# Editing a minibinder against a BlaI/MecI/CopY family regulator

The target was a BlaI/MecI/CopY family transcriptional regulator from Saprospirales.

Target sequence: MKVENQEKVPTASELEILQILWQFGPQAVRFVNDEINKIKPGTGYTTTLKIMQNMLDKGFLDRVIQDRNHIYRPSSPQQETQQKLLNEFVDAAYRGSAASLVIQALGHGKTSAEELEEIKKMIRRIEEEKSNSNSN

Starting binder: SLDLLARMSPEQLMRFFQRAKAIIMRRIRRRLRETGDPEEAARLRQRIRDTEALFDVLFLVARIRMRRENQ

The predicted pose of the binder on its target:
Amino acid sequence: MKVENQEKVPTASELEILQILWQFGPQAVRFVNDEINKIKPGTGYTTTLKIMQNMLDKGFLDRVIQDRNHIYRPSSPQQETQQKLLNEFVDAAYRGSAASLVIQALGHGKTSAEELEEIKKMIRRIEEEKSNSNSN
Amino acid sequence: SLDLLARMSPEQLMRFFQRAKAIIMRRIRRRLRETGDPEEAARLRQRIRDTEALFDVLFLVARIRMRRENQ
Repeated sequence: MKVENQEKVPTASELEILQILWQFGPQAVRFVNDEINKIKPGTGYTTTLKIMQNMLDKGFLDRVIQDRNHIYRPSSPQQETQQKLLNEFVDAAYRGSAASLVIQALGHGKTSAEELEEIKKMIRRIEEEKSNSNSN
Repeated sequence: SLDLLARMSPEQLMRFFQRAKAIIMRRIRRRLRETGDPEEAARLRQRIRDTEALFDVLFLVARIRMRRENQ
């Protein structure tokens, strides 16, 4: 059984590429790289190519040849990709993975000591309520 | 997969949490309307409170990230 194949949610870089293709339609790597550079100047063509080739292998993109150009398009509509992420989150929330969800949502950005303590207090309250509940 | 939450903008994250909470609450409330078992009803009411507490934390996280962006 392929455990990682059930994760059908793109990375942030992959999502940026999908958003470009959903907005502009099927495109070659050069076009996608040019659009990425409007947001992240200095992104190399080879980097974008490697990401898009990996996305092809993962099933996020389809590719066709048009006049010797390799043209990429999303394999699924935007709504389906967003729905898969939402379903995964809802499922994790049902399992009671509160700390894990909070950590992932918080990310690596700087959080003040006061903000972190407020978050810790709220998480402790959730965990105390589960301990009192025995039905879980 | 869920590591994508860290990469969402604060506005995307807020809307995502609103949608997730609505879905979860709709499912729980539907079950609460359908059950005739008082013990199951009590468990479902507790699950509503647990869900509210979880999303209070998640909305706080989104607001913290939004404040960082506005500075």

All structures and binding outcomes described here were computed, and none was measured.

## Variant 1: A20V

A20, in the binder's second helix, packed against the target's F89. Replacing it with valine was predicted to weaken binding. The variant had no reliable pose, but valine is bulkier and less suited to helices than alanine, and it may have crowded F89. The starting design remained the incumbent, the best design so far.

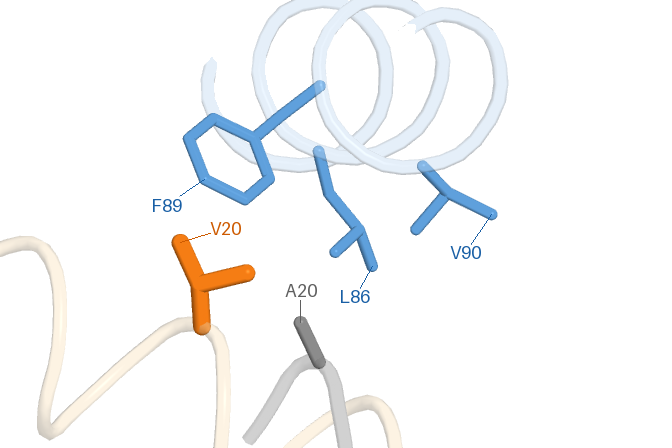
A20V is shown near the target's L86, F89 and V90, with the old side chain in gray, the new one in orange and target residues in blue. The close-ups each come from a single predicted structure, whose polar contacts are dashed; the description keeps to bonds found in a majority of the models.

## Variant 2: F16R

Also in helix 2, F16 lay against the target's L85, L86 and F89. The arginine variant was inferior by the score and was dropped. Its placement was uncertain, plausibly because a charged group suited this hydrophobic patch poorly.

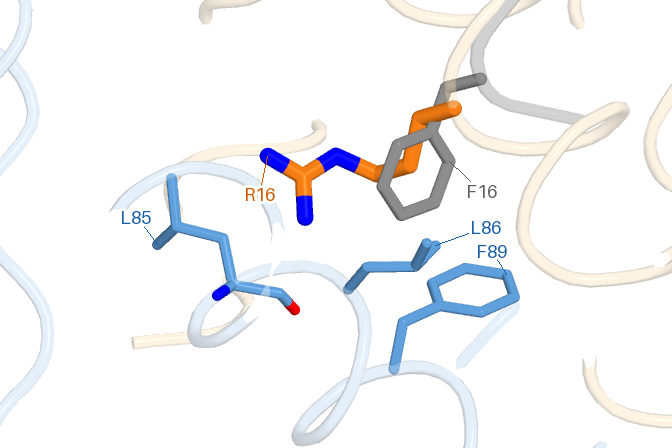
F16R is shown with the target's L85, L86 and F89.

## Variant 3: R47K

R47, in the binder's third helix, packed on the target's Y94 and hydrogen-bonded to its backbone. Lysine here was predicted to strengthen binding, and this variant became the incumbent.

K47 kept both interactions. Elsewhere, the binder's R19 gained a hydrogen bond to the target's Q83, while A6 lost its backbone bond to the target's Q104 and R68 stopped packing on the target's K110. These shifts did not clearly explain the gain.

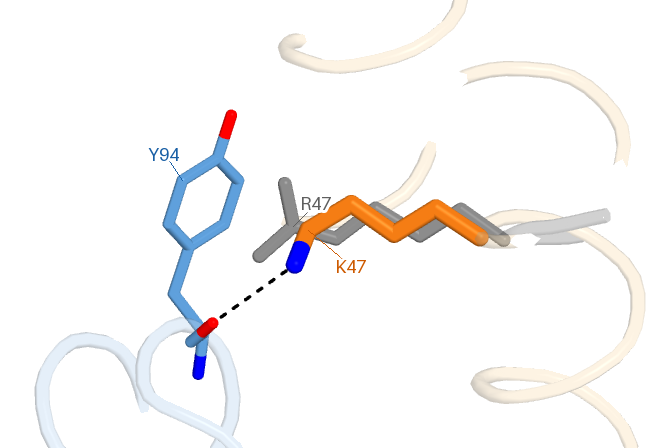
R47K is shown beside the target's Y94.

## Variant 4: I24Y

I24, in helix 2, rested on the target's V90. Tyrosine was predicted to be damaging, so isoleucine stayed. No dependable pose emerged, and the large ring with its polar hydroxyl may have fitted badly against V90.

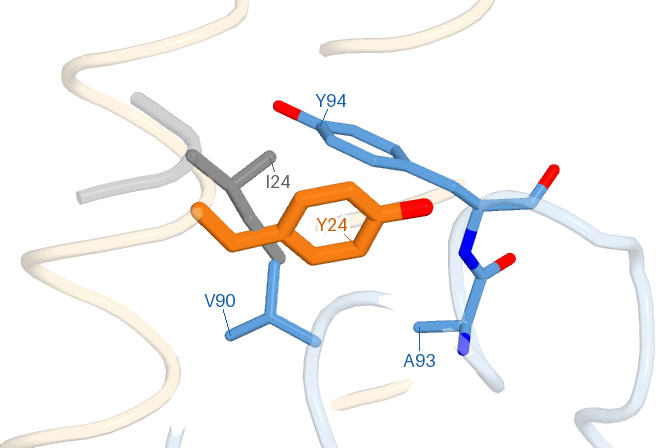
I24Y is shown with the target's V90, A93 and Y94.

## Variant 5: L5H + V61E

L5, in the binder's first helix, touched the target's F89 and A105, while V61 in helix 3 touched the target's A105 and L106. The pair of edits was predicted to weaken binding severely and was discarded. The complex could not be modelled with confidence. Both edits put polar groups against nonpolar surface, so either could have been responsible.

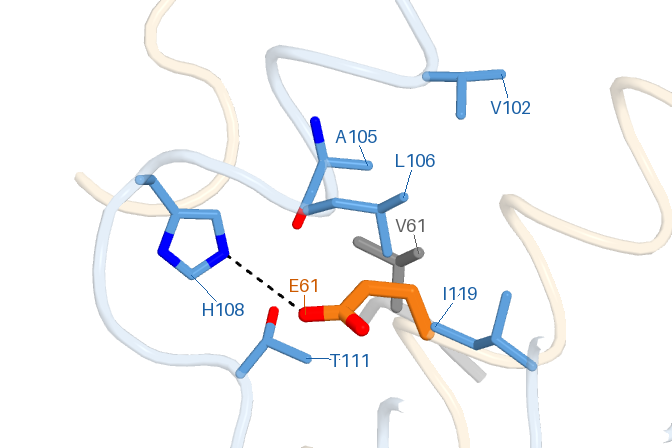
V61E is shown near the target's V102, A105, L106 and I119.

## Variant 6: F16I

This edit placed isoleucine where F16 met the target's L85, L86 and F89. It was predicted to be tolerated, with no clear gain, and the incumbent stood. I16 held the contacts with L86 and F89 but not L85. Together with the arginine result, this suggested that the site needed hydrophobicity more than an aromatic ring.

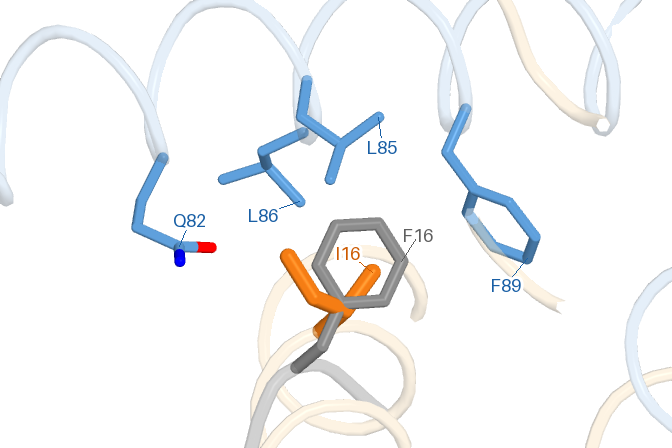
F16I is shown with the target's Q82, L85, L86 and F89.

## Variant 7: I24K

Lysine replaced I24, the helix 2 residue that packed on the target's V90. The variant was far inferior by the score and was set aside. It yielded no trustworthy pose. As with tyrosine, a longer side chain with a polar end was probably a poor substitute for a compact hydrophobic one.

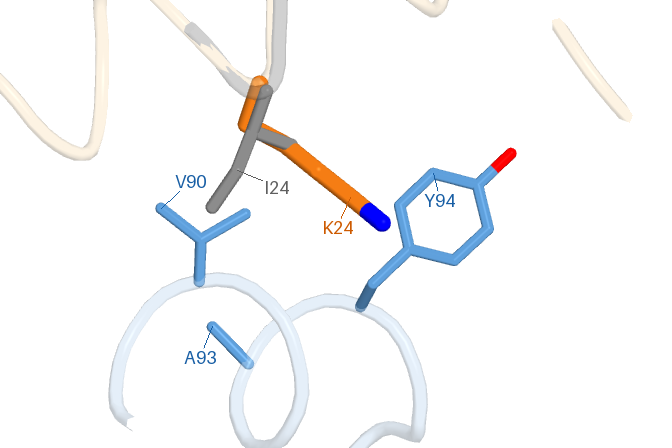
I24K, laid onto the earlier design's pose, is shown with the target's V90, A93 and Y94.

## Variant 8: L5M

Methionine took the place of L5, which contacted the target's F89 and A105. Predicted binding was essentially unchanged, and leucine was retained. M5 preserved those contacts and also reached the target's Q104, so a flexible hydrophobic side chain apparently served about as well.

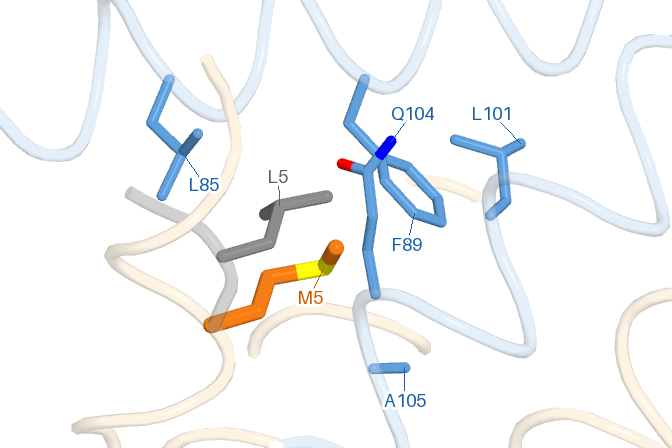
L5M is shown near the target's F89, Q104 and A105.

## Variant 9: R19H + I64E

R19, in helix 2, hydrogen-bonded to the target's Q83 and packed on its L86. I64, in helix 3, lay against the target's E115 and I119. Together the edits were predicted to be highly damaging, and neither was kept.

The pose was unreliable. Histidine might not have reached Q83, and glutamate might have been repelled by the target's E115 and E118, but the two effects could not be separated.

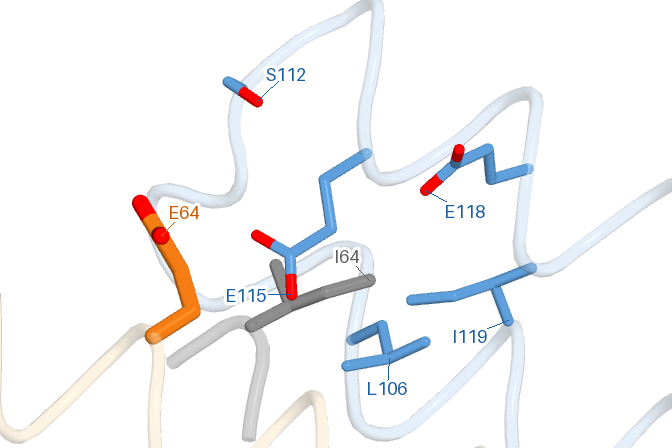
I64E is shown near the target's L106, E115, E118 and I119.

## Variant 10: A20L + R68T

A20 sat against the target's F89, and R68, near the end of helix 3, hydrogen-bonded to the backbone of the target's K110. This combination was predicted to weaken binding greatly and was rejected. No convincing pose was found. Crowding by leucine would agree with the A20V result, although the short threonine could also have lost the backbone bond.

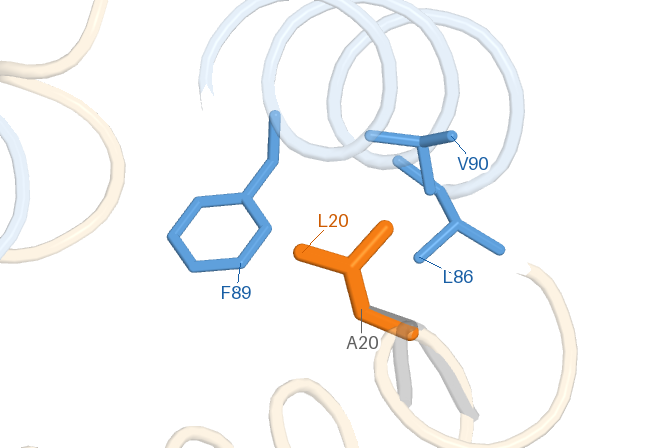
A20L, laid onto the earlier design's pose, is shown with the target's L86, F89 and V90.

## Variant 11: L2N

L2, in the binder's N-terminal loop, packed on the target's E88 and F89. With asparagine there, the design was about level by the score and did not displace the incumbent. N2 only grazed the target's T11 and A12, which suggested that the leucine's packing was dispensable in this design.

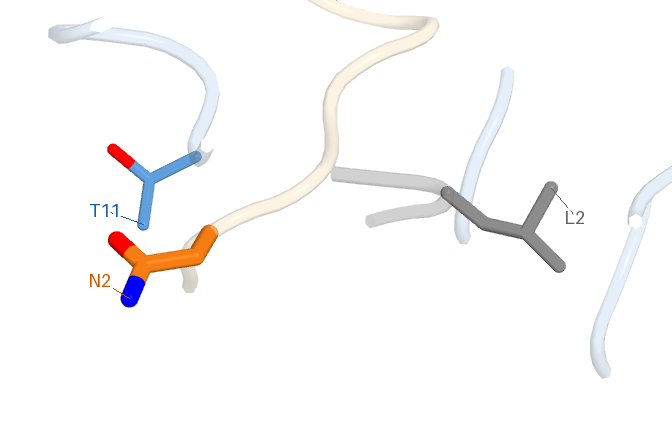
L2N is shown beside the target's T11, with the old binder laid onto the new pose.

## Variant 12: L58I + R68W

L58, in helix 3, packed on the target's F89 and V102, while R68 bonded to the backbone of the target's K110. The double variant was markedly inferior by the score and went no further. Its binding mode was uncertain. Isoleucine changes the branching of the side chain, and tryptophan lacks arginine's charged, flexible tip, so either might have spoiled the fit.

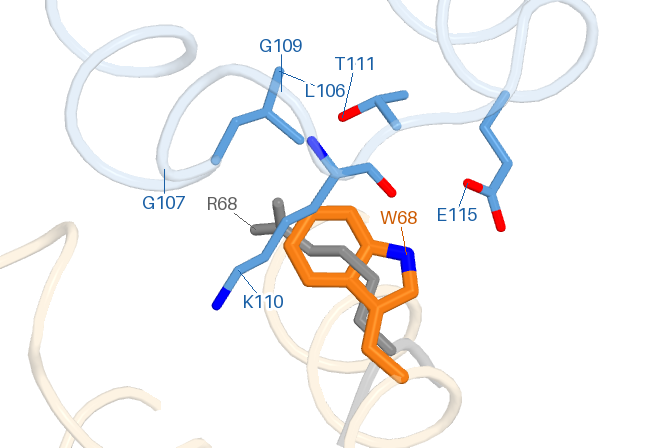
R68W is shown near the target's G107, G109, K110 and T111.

## Variant 13: Q12Y + K47M

The binder's Q12, in helix 2, only brushed the target's Q19. K47 packed on the target's Y94 and bonded to its backbone. Changing both was predicted to weaken binding, so the incumbent was unchanged.

Y12 made slight contact with the target's Q82. M47 still packed on Y94, but its side chain could not donate the hydrogen bond. That loss was a plausible cause, though the binder's R19 also lost its bond to the target's Q83, and Q12Y was not tested alone.

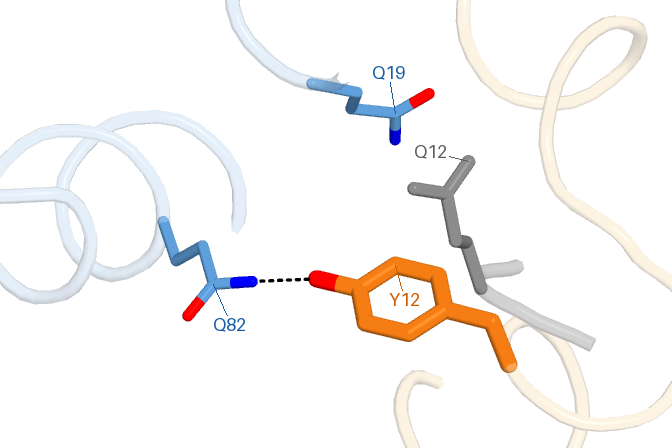
Q12Y is shown with the target's Q19 and Q82.

## Variant 14: F16L + K21H

F16 covered the target's L85, L86 and F89, whereas K21, in the same helix, had no lasting contact with the target. The pair was predicted to be advantageous, and both edits entered the new incumbent.

L16 packed on L86 and F89, and H21 likewise made no stable contact. The binder's I24 and L54 gained packing on the target's A93, while its R27 and R67 lost salt bridges to the target's D91 and E118, respectively. Leucine may have let the helices settle differently, but neither edit could be credited alone.

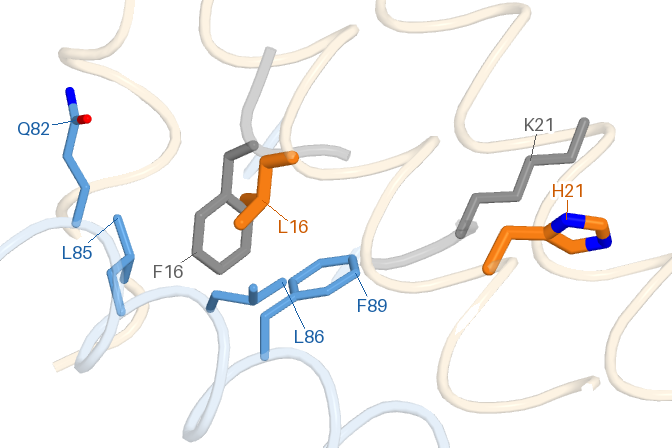
F16L + K21H is shown with the target's Q82, L85, L86 and F89.

## Variant 15: R27K

R27, in helix 2, packed on the target's Y94. Lysine was predicted to be tolerated but offered no advantage, and it was not adopted. K27 made no persistent contact, while the binder's R31 gained a hydrogen bond to Y94, perhaps compensating.

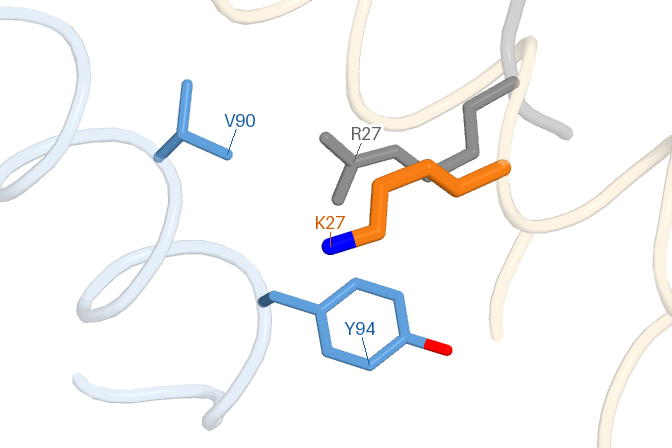
R27K is shown with the target's V90 and Y94.

## Variant 16: L58I

Isoleucine, this time without a second edit, replaced L58 against the target's F89 and V102. The edit was predicted to weaken binding, and leucine stayed. I58 kept F89 but lost V102, probably because branching nearer the backbone changed its reach. The same defect may have contributed in variant 12.

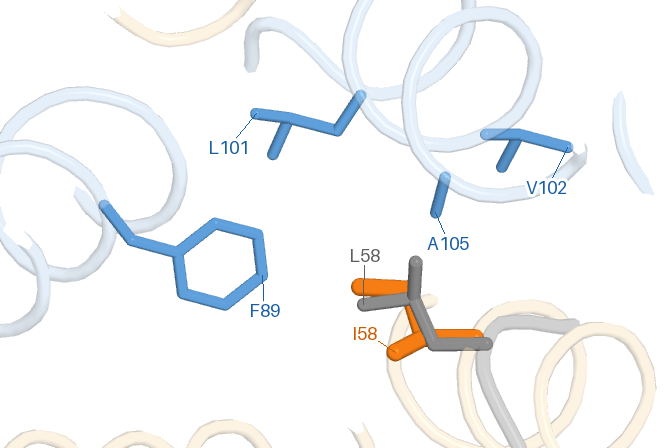
L58I is shown with the target's F89, L101, V102 and A105.

## Variant 17: L4A

L4, in helix 1, packed along the target's V9, P10, T11 and A12. Shortening it to alanine was predicted to strengthen binding greatly, and the variant became the incumbent.

A4 packed on the target's L15 instead. The binder's S1 and the backbone of L2 gained hydrogen bonds to the target's Q104, and D3 gained packing on the target's T11, although L54 lost its contact with the target's A93. Removing bulk probably allowed the binder's N-terminus to seat better.

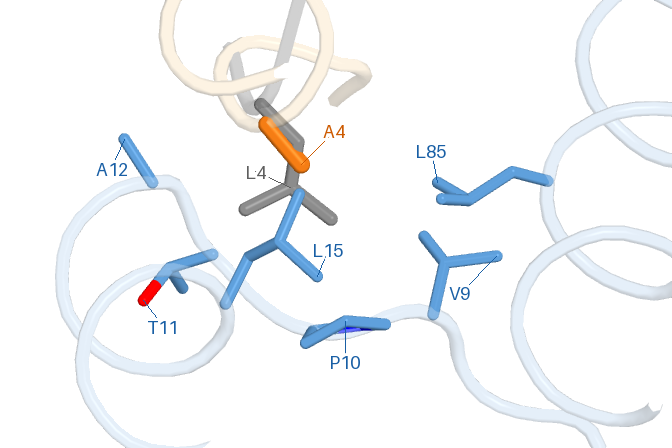
L4A is shown with the target's V9, P10, T11, A12, L15 and L85.

## The resulting design

The best design overall carried L4A + F16L + K21H + R47K. It was far superior to the start by the score, and its interface was predicted with confidence.

Final binder: SLDALARMSPEQLMRLFQRAHAIIMRRIRRRLRETGDPEEAARLRQKIRDTEALFDVLFLVARIRMRRENQ

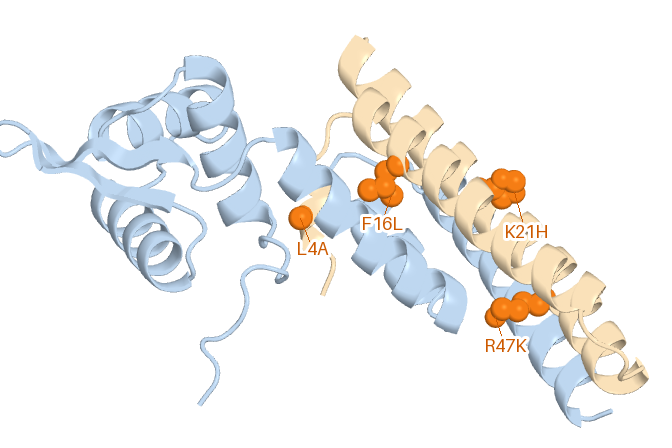
The whole final complex is shown with the target in pale blue, the binder in pale orange and the side chains that differ from the start as orange spheres.

## What this target wants from a binder

The predictions favored hydrophobic cover for the target's L85, L86, F89, V90, V102, A105 and L106. F89 was central, contacted by binder positions including 5, 16, 17, 20, 55 and 58. Position 5 accepted leucine or methionine, and position 16 accepted phenylalanine, isoleucine or leucine. Shape also mattered: the models preferred alanine at 20, isoleucine at 24 and leucine at 58. At position 4, near the target's N-terminal segment, they strongly preferred alanine to leucine.

Around this core, the predictions favored long hydrogen-bond donors, particularly lysine at 47 for the backbone of the target's Y94. The binder's R19, V61, I64 and R68 also appeared worth keeping, although each was changed only alongside another edit. Positions 2 and 27 were more forgiving of the replacements tried.

The predictions argued against charge at 16 or 24, added bulk at 20 or 24, and isoleucine at 58. Less certainly, they disfavored glutamate at 61 or 64 and the loss of the backbone hydrogen bonds made from 47 and 68.